A binder for this site has to solve a problem of mixed chemistry: aromatic and sulfur-bearing side chains that favor greasy partners lie among polar and acidic groups that are costly to take out of water. The target is a periplasmic protein from Campylobacterales, possibly just one domain of it. Every structure and effect on binding here is a computed estimate, not a measurement.

Target sequence: MKHIFLHSLFLLTLLNANNLLNDFSKYPAQIYQGKHKISQDYKCANTECRDINGKLVDLKINFAGKYSIIPHSCGTGCRFYSLLDKQSGNDDYMILSRFNTTPDTNNKDSIDILLSQKDSNLLIAQYEYHNGTCKQEKFIFDGKKLKSITKVLESCNEQ

Starting minibinder, 83 residues: MVKIKKVYYDEEKDLYYVFYIKTKDGKDEKKVLVILRENHEVIEFIPKEEAIKKYGVGEPKHEKVEISKDLEDFILNFLKFFN

Predicted complex (target, then binder):
Amino acid sequence: MKHIFLHSLFLLTLLNANNLLNDFSKYPAQIYQGKHKISQDYKCANTECRDINGKLVDLKINFAGKYSIIPHSCGTGCRFYSLLDKQSGNDDYMILSRFNTTPDTNNKDSIDILLSQKDSNLLIAQYEYHNGTCKQEKFIFDGKKLKSITKVLESCNEQ
Amino acid sequence: MVKIKKVYYDEEKDLYYVFYIKTKDGKDEKKVLVILRENHEVIEFIPKEEAIKKYGVGEPKHEKVEISKDLEDFILNFLKFFN
Repeated sequence: MKHIFLHSLFLLTLLNANNLLNDFSKYPAQIYQGKHKISQDYKCANTECRDINGKLVDLKINFAGKYSIIPHSCGTGCRFYSLLDKQSGNDDYMILSRFNTTPDTNNKDSIDILLSQKDSNLLIAQYEYHNGTCKQEKFIFDGKKLKSITKVLESCNEQ
Repeated sequence: MVKIKKVYYDEEKDLYYVFYIKTKDGKDEKKVLVILRENHEVIEFIPKEEAIKKYGVGEPKHEKVEISKDLEDFILNFLKFFN
């Protein structure tokens, strides 16, 4: 009985992970294998990197084969993003700026989560609301800009 | 180093034009950050003269505005990283 219940929970978790993996695997990106370059605005020592405010940041590739998506806090409810190209060391501010968040953008009742994988050109913006509503928007990165490939999906389980 | 000088609102395009000075190696550059009012998406930031030519920025065509503390904090932090 205990083994049967654990197998059922494990199978359900695997099915959910397979759905996410299937989405990302539809848009494969070749992983950059060369030397990683970082913007000189980051200070790295040992295994730690810090931004210009001294905050710890994770600079590993997490998107589209060679990019690091890096969230930056600008205060409570305030966030913007770097898109760091590890091949060139260029740190971009524009491609992800549609996901900028500030308290005075008054209709923002959601927590925005960017979902990515290092070997995929797919970016999923997940919008989680206080009332439990979850929505998604999906984008393909072509190396220059994000192209929306869906309208806003009214649940986080839609295909 | 970055200092915000003034902000104009373009009601027709729903844009803020944020005039700022970037000081690098003792030299001042006058630049304009162009953002959407609705979500603060960054359209571009360019030299002041280019912004005036491209957008026609200034009085009386555009309203000079005071911005919220939250928007000011966003702009200053953003321009600290990207300017």

The binder meets the target with a loop around position 40, the strand after it, and its second helix with the flanking loops. Each candidate carries binder mutations and is compared with the template, the best design so far.

## Candidate 1

Q: Is the Ser68Gly variant predicted to be a stronger or weaker binder than the template?

A: Neither; it is about equivalent. Ser68, in the loop before the second helix, hydrogen-bonds to target Asp104, while glycine makes no lasting contact. That bond seems dispensable, and the template stays.

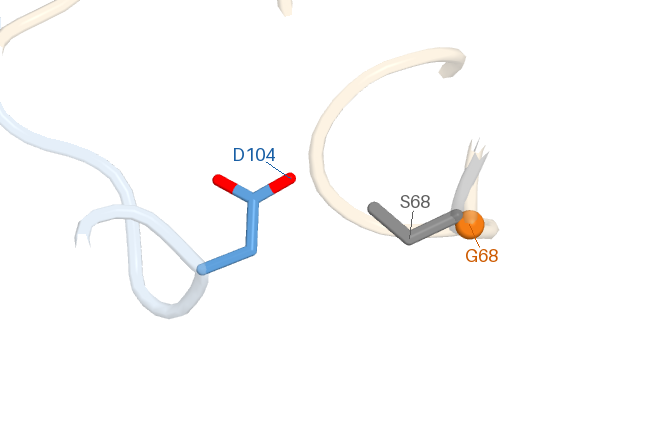
Ser68Gly beside target Asp104, with the old side chain gray, the new one orange and target residues blue. These views use one predicted model apiece and draw its polar contacts as dashes; the description keeps to bonds found in a majority of the models.

## Candidate 2

Q: Would Ile46Leu tighten or loosen the modelled grip?

A: Tighten it. Neither side chain at this strand position touches the target consistently, so the contacts don't explain the gain. Leu46 joins the template.

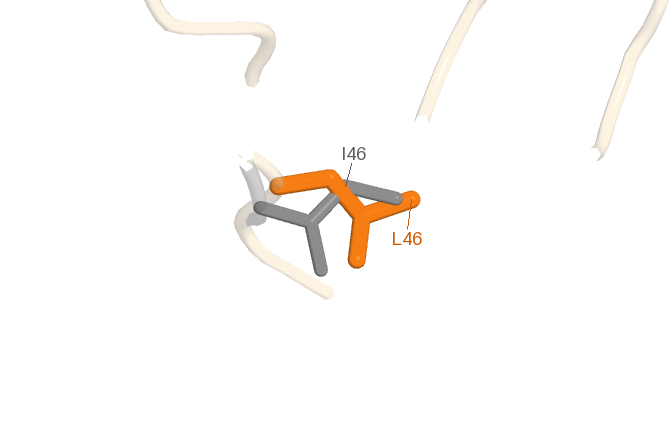
Ile46Leu, with no target residue close enough to draw.

## Candidate 3

Q: Is Asn77Met expected to improve, impair or maintain binding?

A: It likely maintains it. On the second helix, Asn77 packs against target Cys74; methionine, longer and nonpolar, also reaches target Phe80. But binder Phe82 loses that same ring, so the changes may cancel. Asn77 stays.

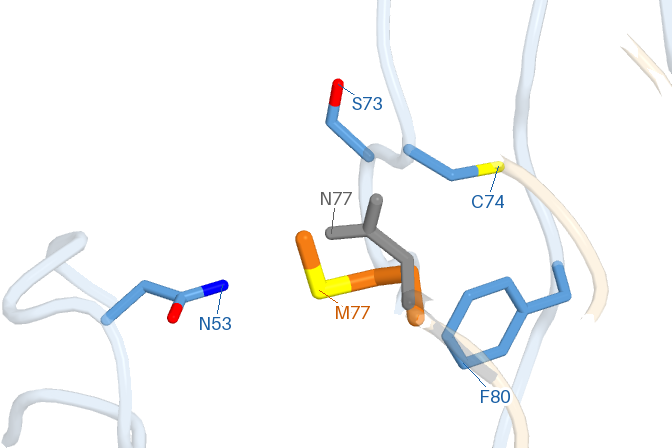
Asn77Met among target Asn53, Ser73, Cys74 and Phe80.

## Candidate 4

Q: Does Phe81Ser make a stronger or weaker predicted binder?

A: A weaker one. Near the helix's end, Phe81 rests against target Asp51, Ile52, Asn53, His72 and Phe80. Serine hydrogen-bonds to Asn53 and touches target Phe80 and Tyr93, but is probably too small to replace the ring's broad surface.

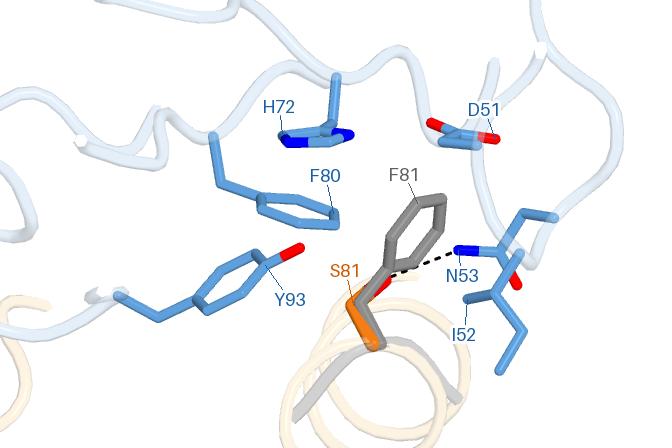
Phe81Ser with target Asp51, Ile52, Asn53, His72, Phe80 and Tyr93.

## Candidate 5

Q: Would Asn39Asp, Glu41Phe, Leu71Lys and Phe74Lys tighten or loosen the predicted hold?

A: Loosen it greatly, leaving no reliable bound arrangement. In the template, Glu41 lies against target Ser97 and Arg98, and the helix's Phe74 against target Cys78, Phe80, Asn100 and Thr102. Asn39 and Leu71 only graze the surface. Replacing a well-packed ring with a charge is a plausible culprit, though untested alone.

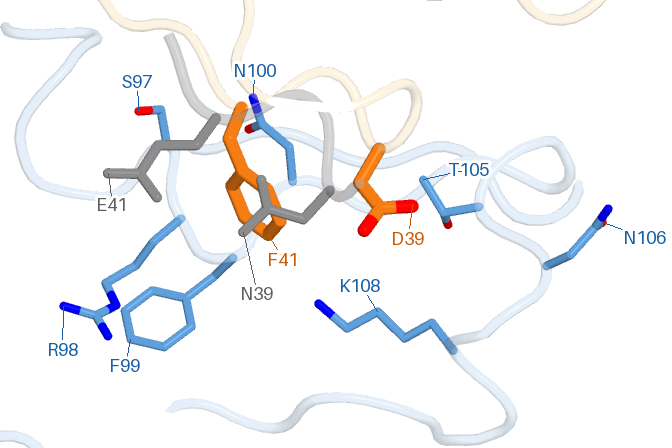
Glu41Phe and Asn39Asp, overlaid on the template's pose, near target Ser97, Arg98, Asn100 and Thr105.

## Candidate 6

Q: Should Glu38Asp, Lys80Arg and Phe81Ala improve, impair or maintain computed binding?

A: They likely impair it. Position 38 remains peripheral. Arg80 keeps lysine's hydrogen bond to target Asn53 but loses target Ile52. Ala81 touches only target Phe80 and Tyr93, a retreat resembling serine's and perhaps costly for the same reason.

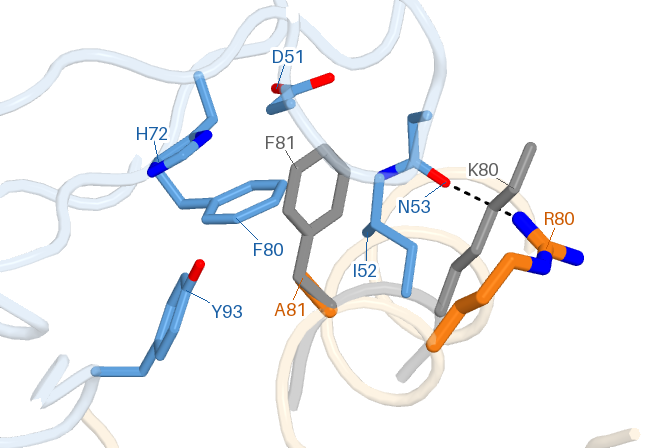
Phe81Ala and Lys80Arg facing target Asp51, Ile52, Asn53, His72, Phe80 and Tyr93.

## Candidate 7

Q: With Glu41Gly, Glu44Tyr, Phe45Gln and Leu71Phe, is the modelled binder stronger or weaker?

A: Much weaker. Gly41 hardly reaches target Ser97 and Arg98, and both Gln45 and the unmutated Val42 lose target Tyr93. The new rings at 44 and 71 merely brush the surface, so they probably cannot repay the packing lost along the loop and strand.

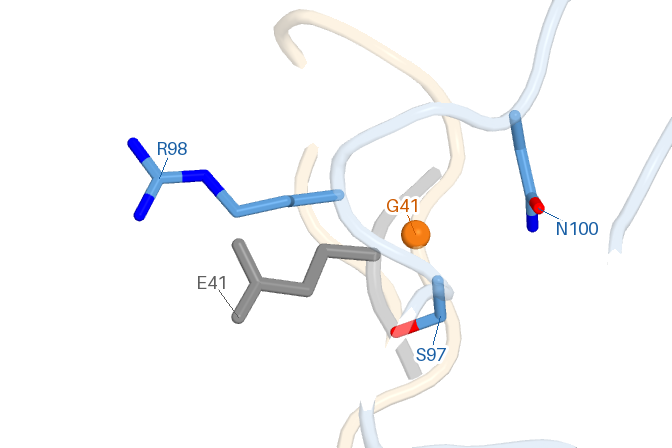
Glu41Gly near target Ser97, Arg98 and Asn100.

## Candidate 8

Q: Would Phe81Lys tighten or loosen the predicted grip?

A: Loosen it sharply. Lysine forms a salt bridge with target Asp51, hydrogen-bonds to His72 and still lies against target Ile52 and Phe80. Those attractive contacts may not cover the cost of pulling a charge out of water and giving up a rigid ring.

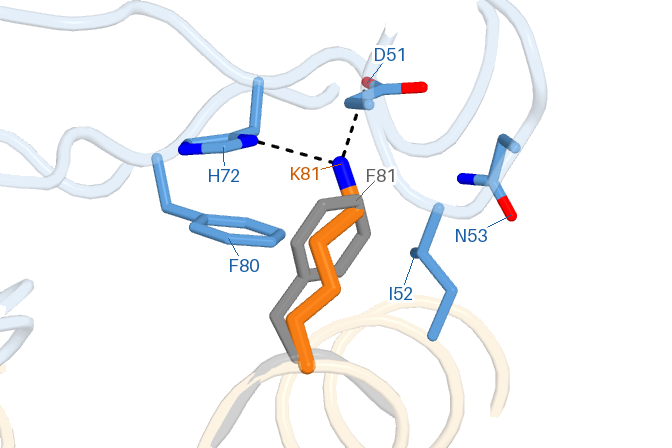
Phe81Lys among target Asp51, Ile52, Asn53, His72 and Phe80.

## Candidate 9

Q: Are Glu38Asp, Phe45Leu, Ser68Arg and Phe81Glu expected to improve, impair or maintain binding?

A: They likely impair it severely. Asp38 and Leu45 have no lasting target contact, and Arg68 leans on target Asp104 without serine's hydrogen bond. Glu81 hydrogen-bonds to target Asn53 and Tyr93 but sits near the negative Asp51. Repulsion may contribute, though no single mutation can be blamed.

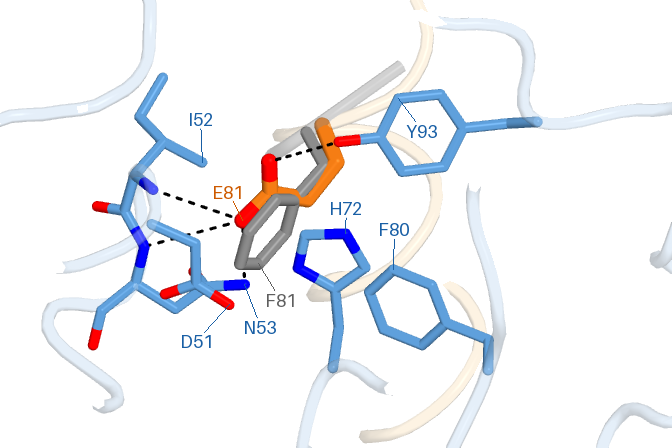
Phe81Glu with target Asp51, Ile52, Asn53, His72, Phe80 and Tyr93.

## Candidate 10

Q: Do Asn39Ala, Val42Glu, Glu44Lys and Phe45Val give a stronger or weaker predicted binder?

A: A far weaker one, with no dependable placement on the target. The template's Val42 nestles against target Tyr93, Met94 and Ser97, and Phe45 also touches Tyr93; positions 39 and 44 are marginal. Adding a charge while removing a ring plausibly spoils this largely nonpolar patch.

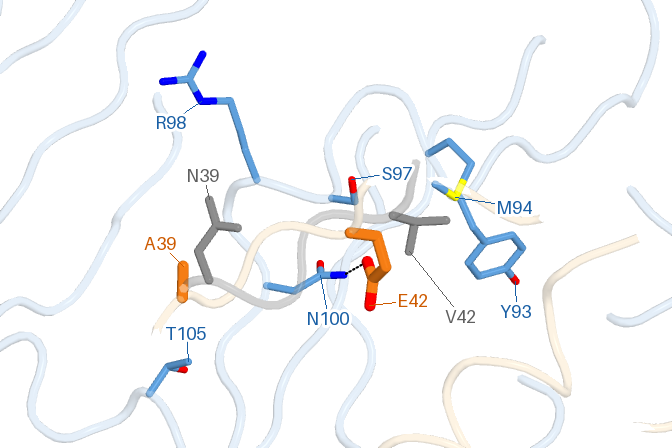
Val42Glu and Asn39Ala near target Tyr93, Met94, Ser97, Arg98, Asn100 and Thr105.

## Candidate 11

Q: Would His40Arg, Glu41Leu, Ile43Val and Phe45Leu tighten or loosen the modelled hold?

A: Loosen it. In the loop, Arg40 gains a salt bridge to target Asp104 but gives up histidine's hydrogen bond and packing with Thr102. Leu41 preserves glutamate's contacts, Val43 stays marginal, and Leu45 loses target Tyr93. The salt bridge apparently cannot offset the combined losses.

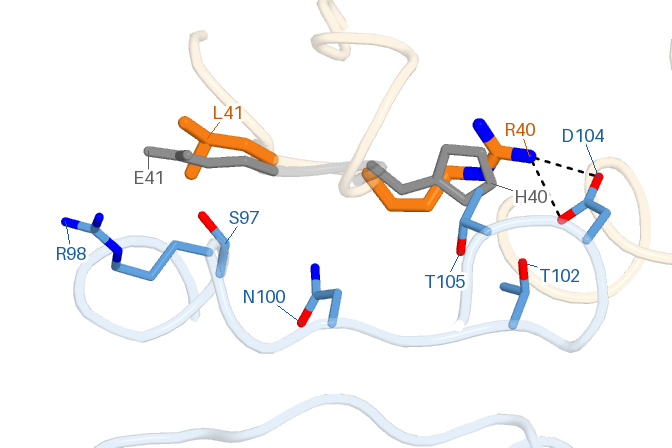
His40Arg and Glu41Leu beside target Ser97, Arg98, Asn100, Thr102, Asp104 and Thr105.

## Candidate 12

Q: Should Phe45Leu, Phe78Leu and Leu79Gly improve, impair or maintain predicted binding?

A: They likely improve it. Leu45 trades target Tyr93 for a faint touch on Met94, Leu78 keeps the ring's contacts with target Phe80 and Tyr93, and position 79 stays off the interface. Binder Phe81 now reaches Tyr93, Phe82 reaches Met94, and Asp70 meets target Asp104. The helix may settle differently, but the cause is unresolved. All three mutations enter the template.

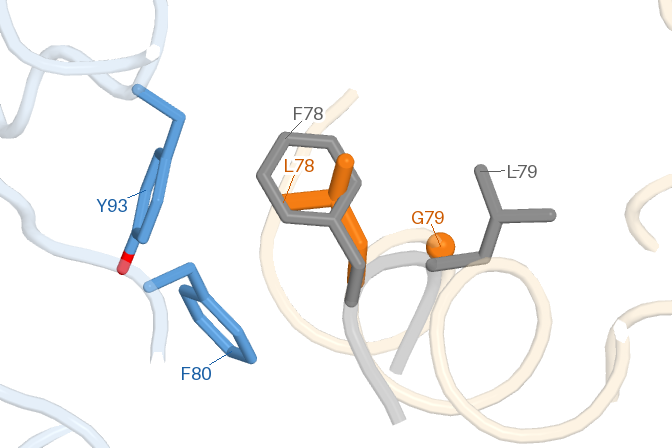
Phe78Leu and Leu79Gly with target Phe80 and Tyr93.

## Candidate 13

Q: Is the variant with Pro47Ser, Lys64Pro and Phe82Gln expected to bind more strongly or more weakly?

A: More weakly. Just past the helix, Gln82 keeps target Tyr93 but loses phenylalanine's contact with Met94. Positions 47 and 64 lie off the interface, yet removing and adding prolines could disturb the backbone, so the cause is uncertain.

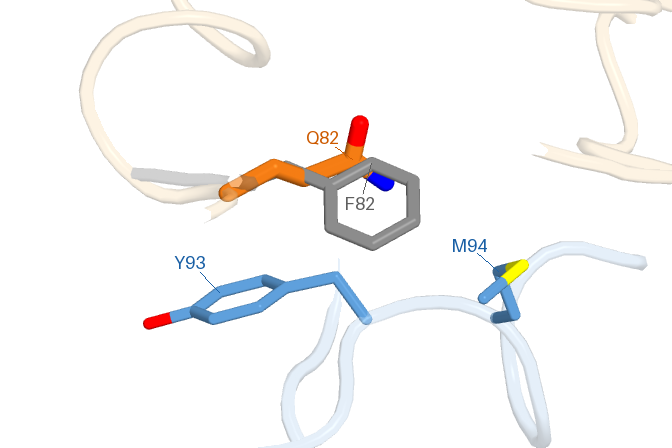
Phe82Gln beside target Tyr93 and Met94.

## Candidate 14

Q: On the current template, would Phe81Ser tighten or loosen the computed grip?

A: Loosen it. Of the ring's partners, serine retains only target Tyr93. Binder Asn77 picks up packing with target Asn53 and Phe80, but this apparently cannot make up for the vacated space.

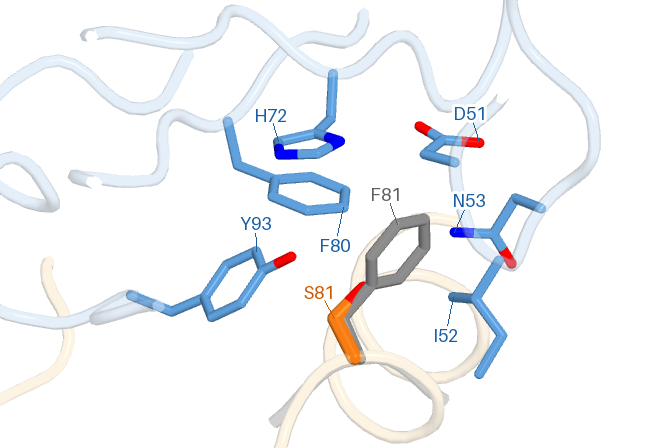
Phe81Ser facing target Asp51, Ile52, Asn53, His72, Phe80 and Tyr93.

## Candidate 15

Q: Are Ser68Tyr, Asn77Trp and Phe81Ile predicted to improve, impair or maintain binding?

A: They likely impair it badly, and no convincing complex emerges. Bulky rings replace small residues that hydrogen-bond to target Asp104 and Asn53, while a branched chain replaces the flat Phe81. Crowding or poor shape matching could be responsible.

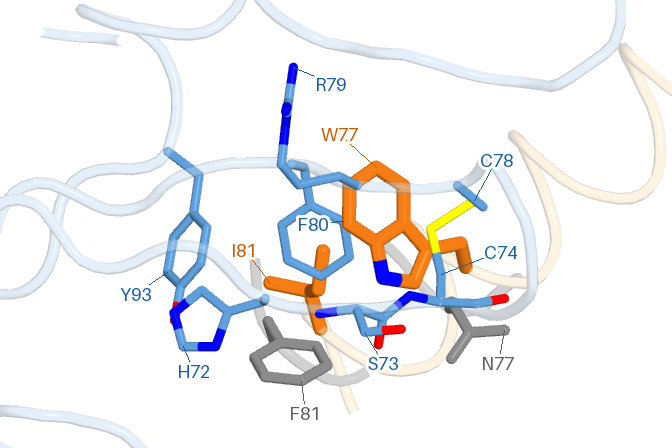
Phe81Ile and Asn77Trp, overlaid on the template's pose, near target His72, Cys74, Cys78, Phe80 and Tyr93.

## Candidate 16

Q: Do Glu41Asp, Val42Ile, Asp70Ala and Phe81Asn make a stronger or weaker modelled binder?

A: A much weaker one, without a trustworthy pose. The mutations alter the loop against target Met94, Ser97 and Arg98, trim the side chain meeting target Pro103 and Asp104, and remove the ring at 81. Earlier candidates make that last change a suspect, though it isn't isolated here.

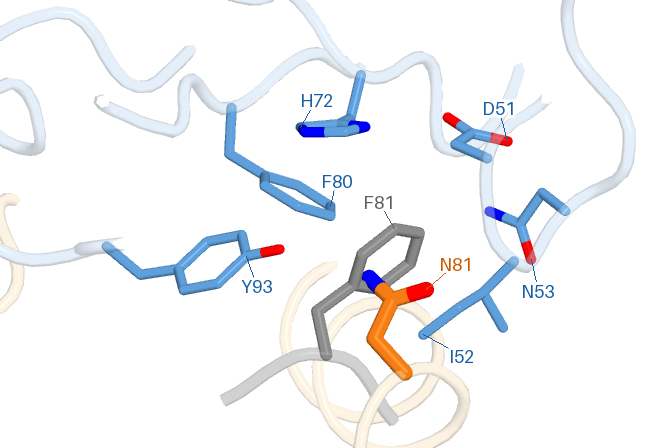
Phe81Asn, overlaid on the template's pose, among target Asp51, Ile52, Asn53, His72, Phe80 and Tyr93.

## Candidate 17

Q: Would Asp73Lys tighten or loosen the predicted hold?

A: Loosen it. On the helix, Asp73 has no persistent target contact, and lysine only skims target Cys74 and Gly75. Binder Lys80 regains target Ile52 while Phe82 loses Met94. These small shifts offer no clear explanation.

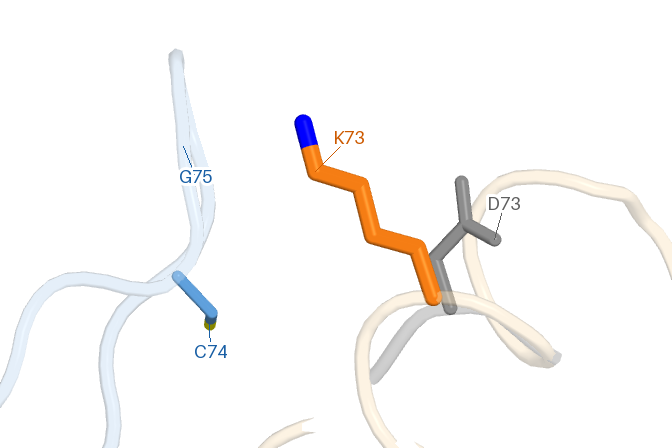
Asp73Lys near target Cys74 and Gly75.

## Candidate 18

Q: Should Leu45Phe, Phe74Tyr, Asn77Met and Phe82His improve, impair or maintain computed binding?

A: They likely improve it. The restored Phe45 covers target Tyr93 and Met94, while His82 keeps only Tyr93. Tyr74 holds on to target Cys78, Asn100 and Thr102 and adds a hydrogen bond to Asn100. It loses target Phe80, which Met77 now reaches, at the price of asparagine's bond to target Asn53. Binder Asn83 also gains a hydrogen bond to target Asp41. The credit belongs to the set, and all four mutations are kept.

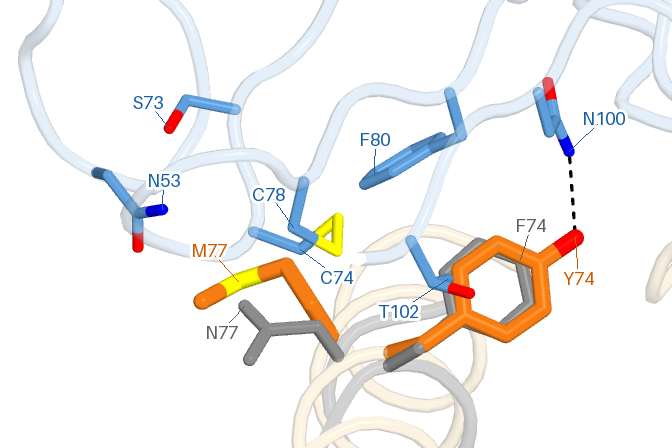
Phe74Tyr and Asn77Met among target Asn53, Cys74, Cys78, Phe80, Asn100 and Thr102.

## The resulting design

Candidate 18 is the overall best, predicted to bind far better than the start, with a confidently modelled interface. It carries Ile46Leu, Phe74Tyr, Asn77Met, Phe78Leu, Leu79Gly and Phe82His.

Final sequence: MVKIKKVYYDEEKDLYYVFYIKTKDGKDEKKVLVILRENHEVIEFLPKEEAIKKYGVGEPKHEKVEISKDLEDYILMLGKFHN

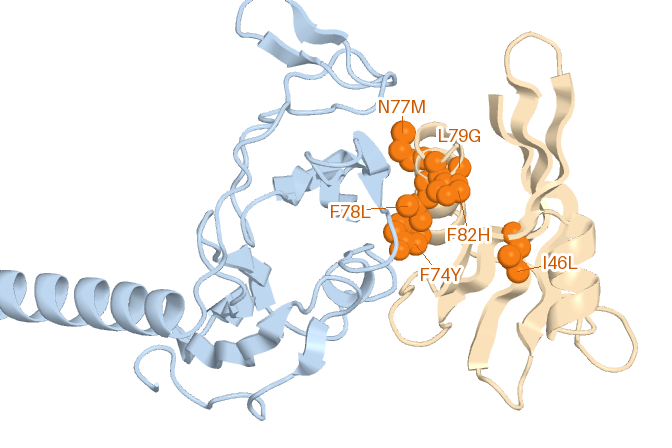
The final complex, with the target pale blue, the binder pale orange and side chains that differ from the start as orange spheres.

## What this target wants

The predictions most clearly favor phenylalanine at binder position 81, spread across target Asp51, Ile52, Asn53, His72, Phe80 and Tyr93. Serine and lysine each fare worse as lone mutations, as does every combination that removes the ring.

Evidence elsewhere comes mostly from combined mutations. Along the helix, it favors an aromatic residue at 74, where tyrosine can hydrogen-bond to target Asn100, and nonpolar side chains at 77 and 78 against target Phe80, though Met77 alone is neutral. In the loop and strand, the best design keeps His40 on target Thr102, Glu41 along Ser97 and Arg98, compact Val42 against Met94 and Ser97, and Phe45 over Tyr93 and Met94, where leucine can also be tolerated. Leu46 helps without direct contact, while Ser68's hydrogen bond appears optional.

The predictions argue against lysine at 73, against charges at 81 and probably at 42 and 74, and against trading broad, well-fitted packing for a salt bridge or hydrogen bond.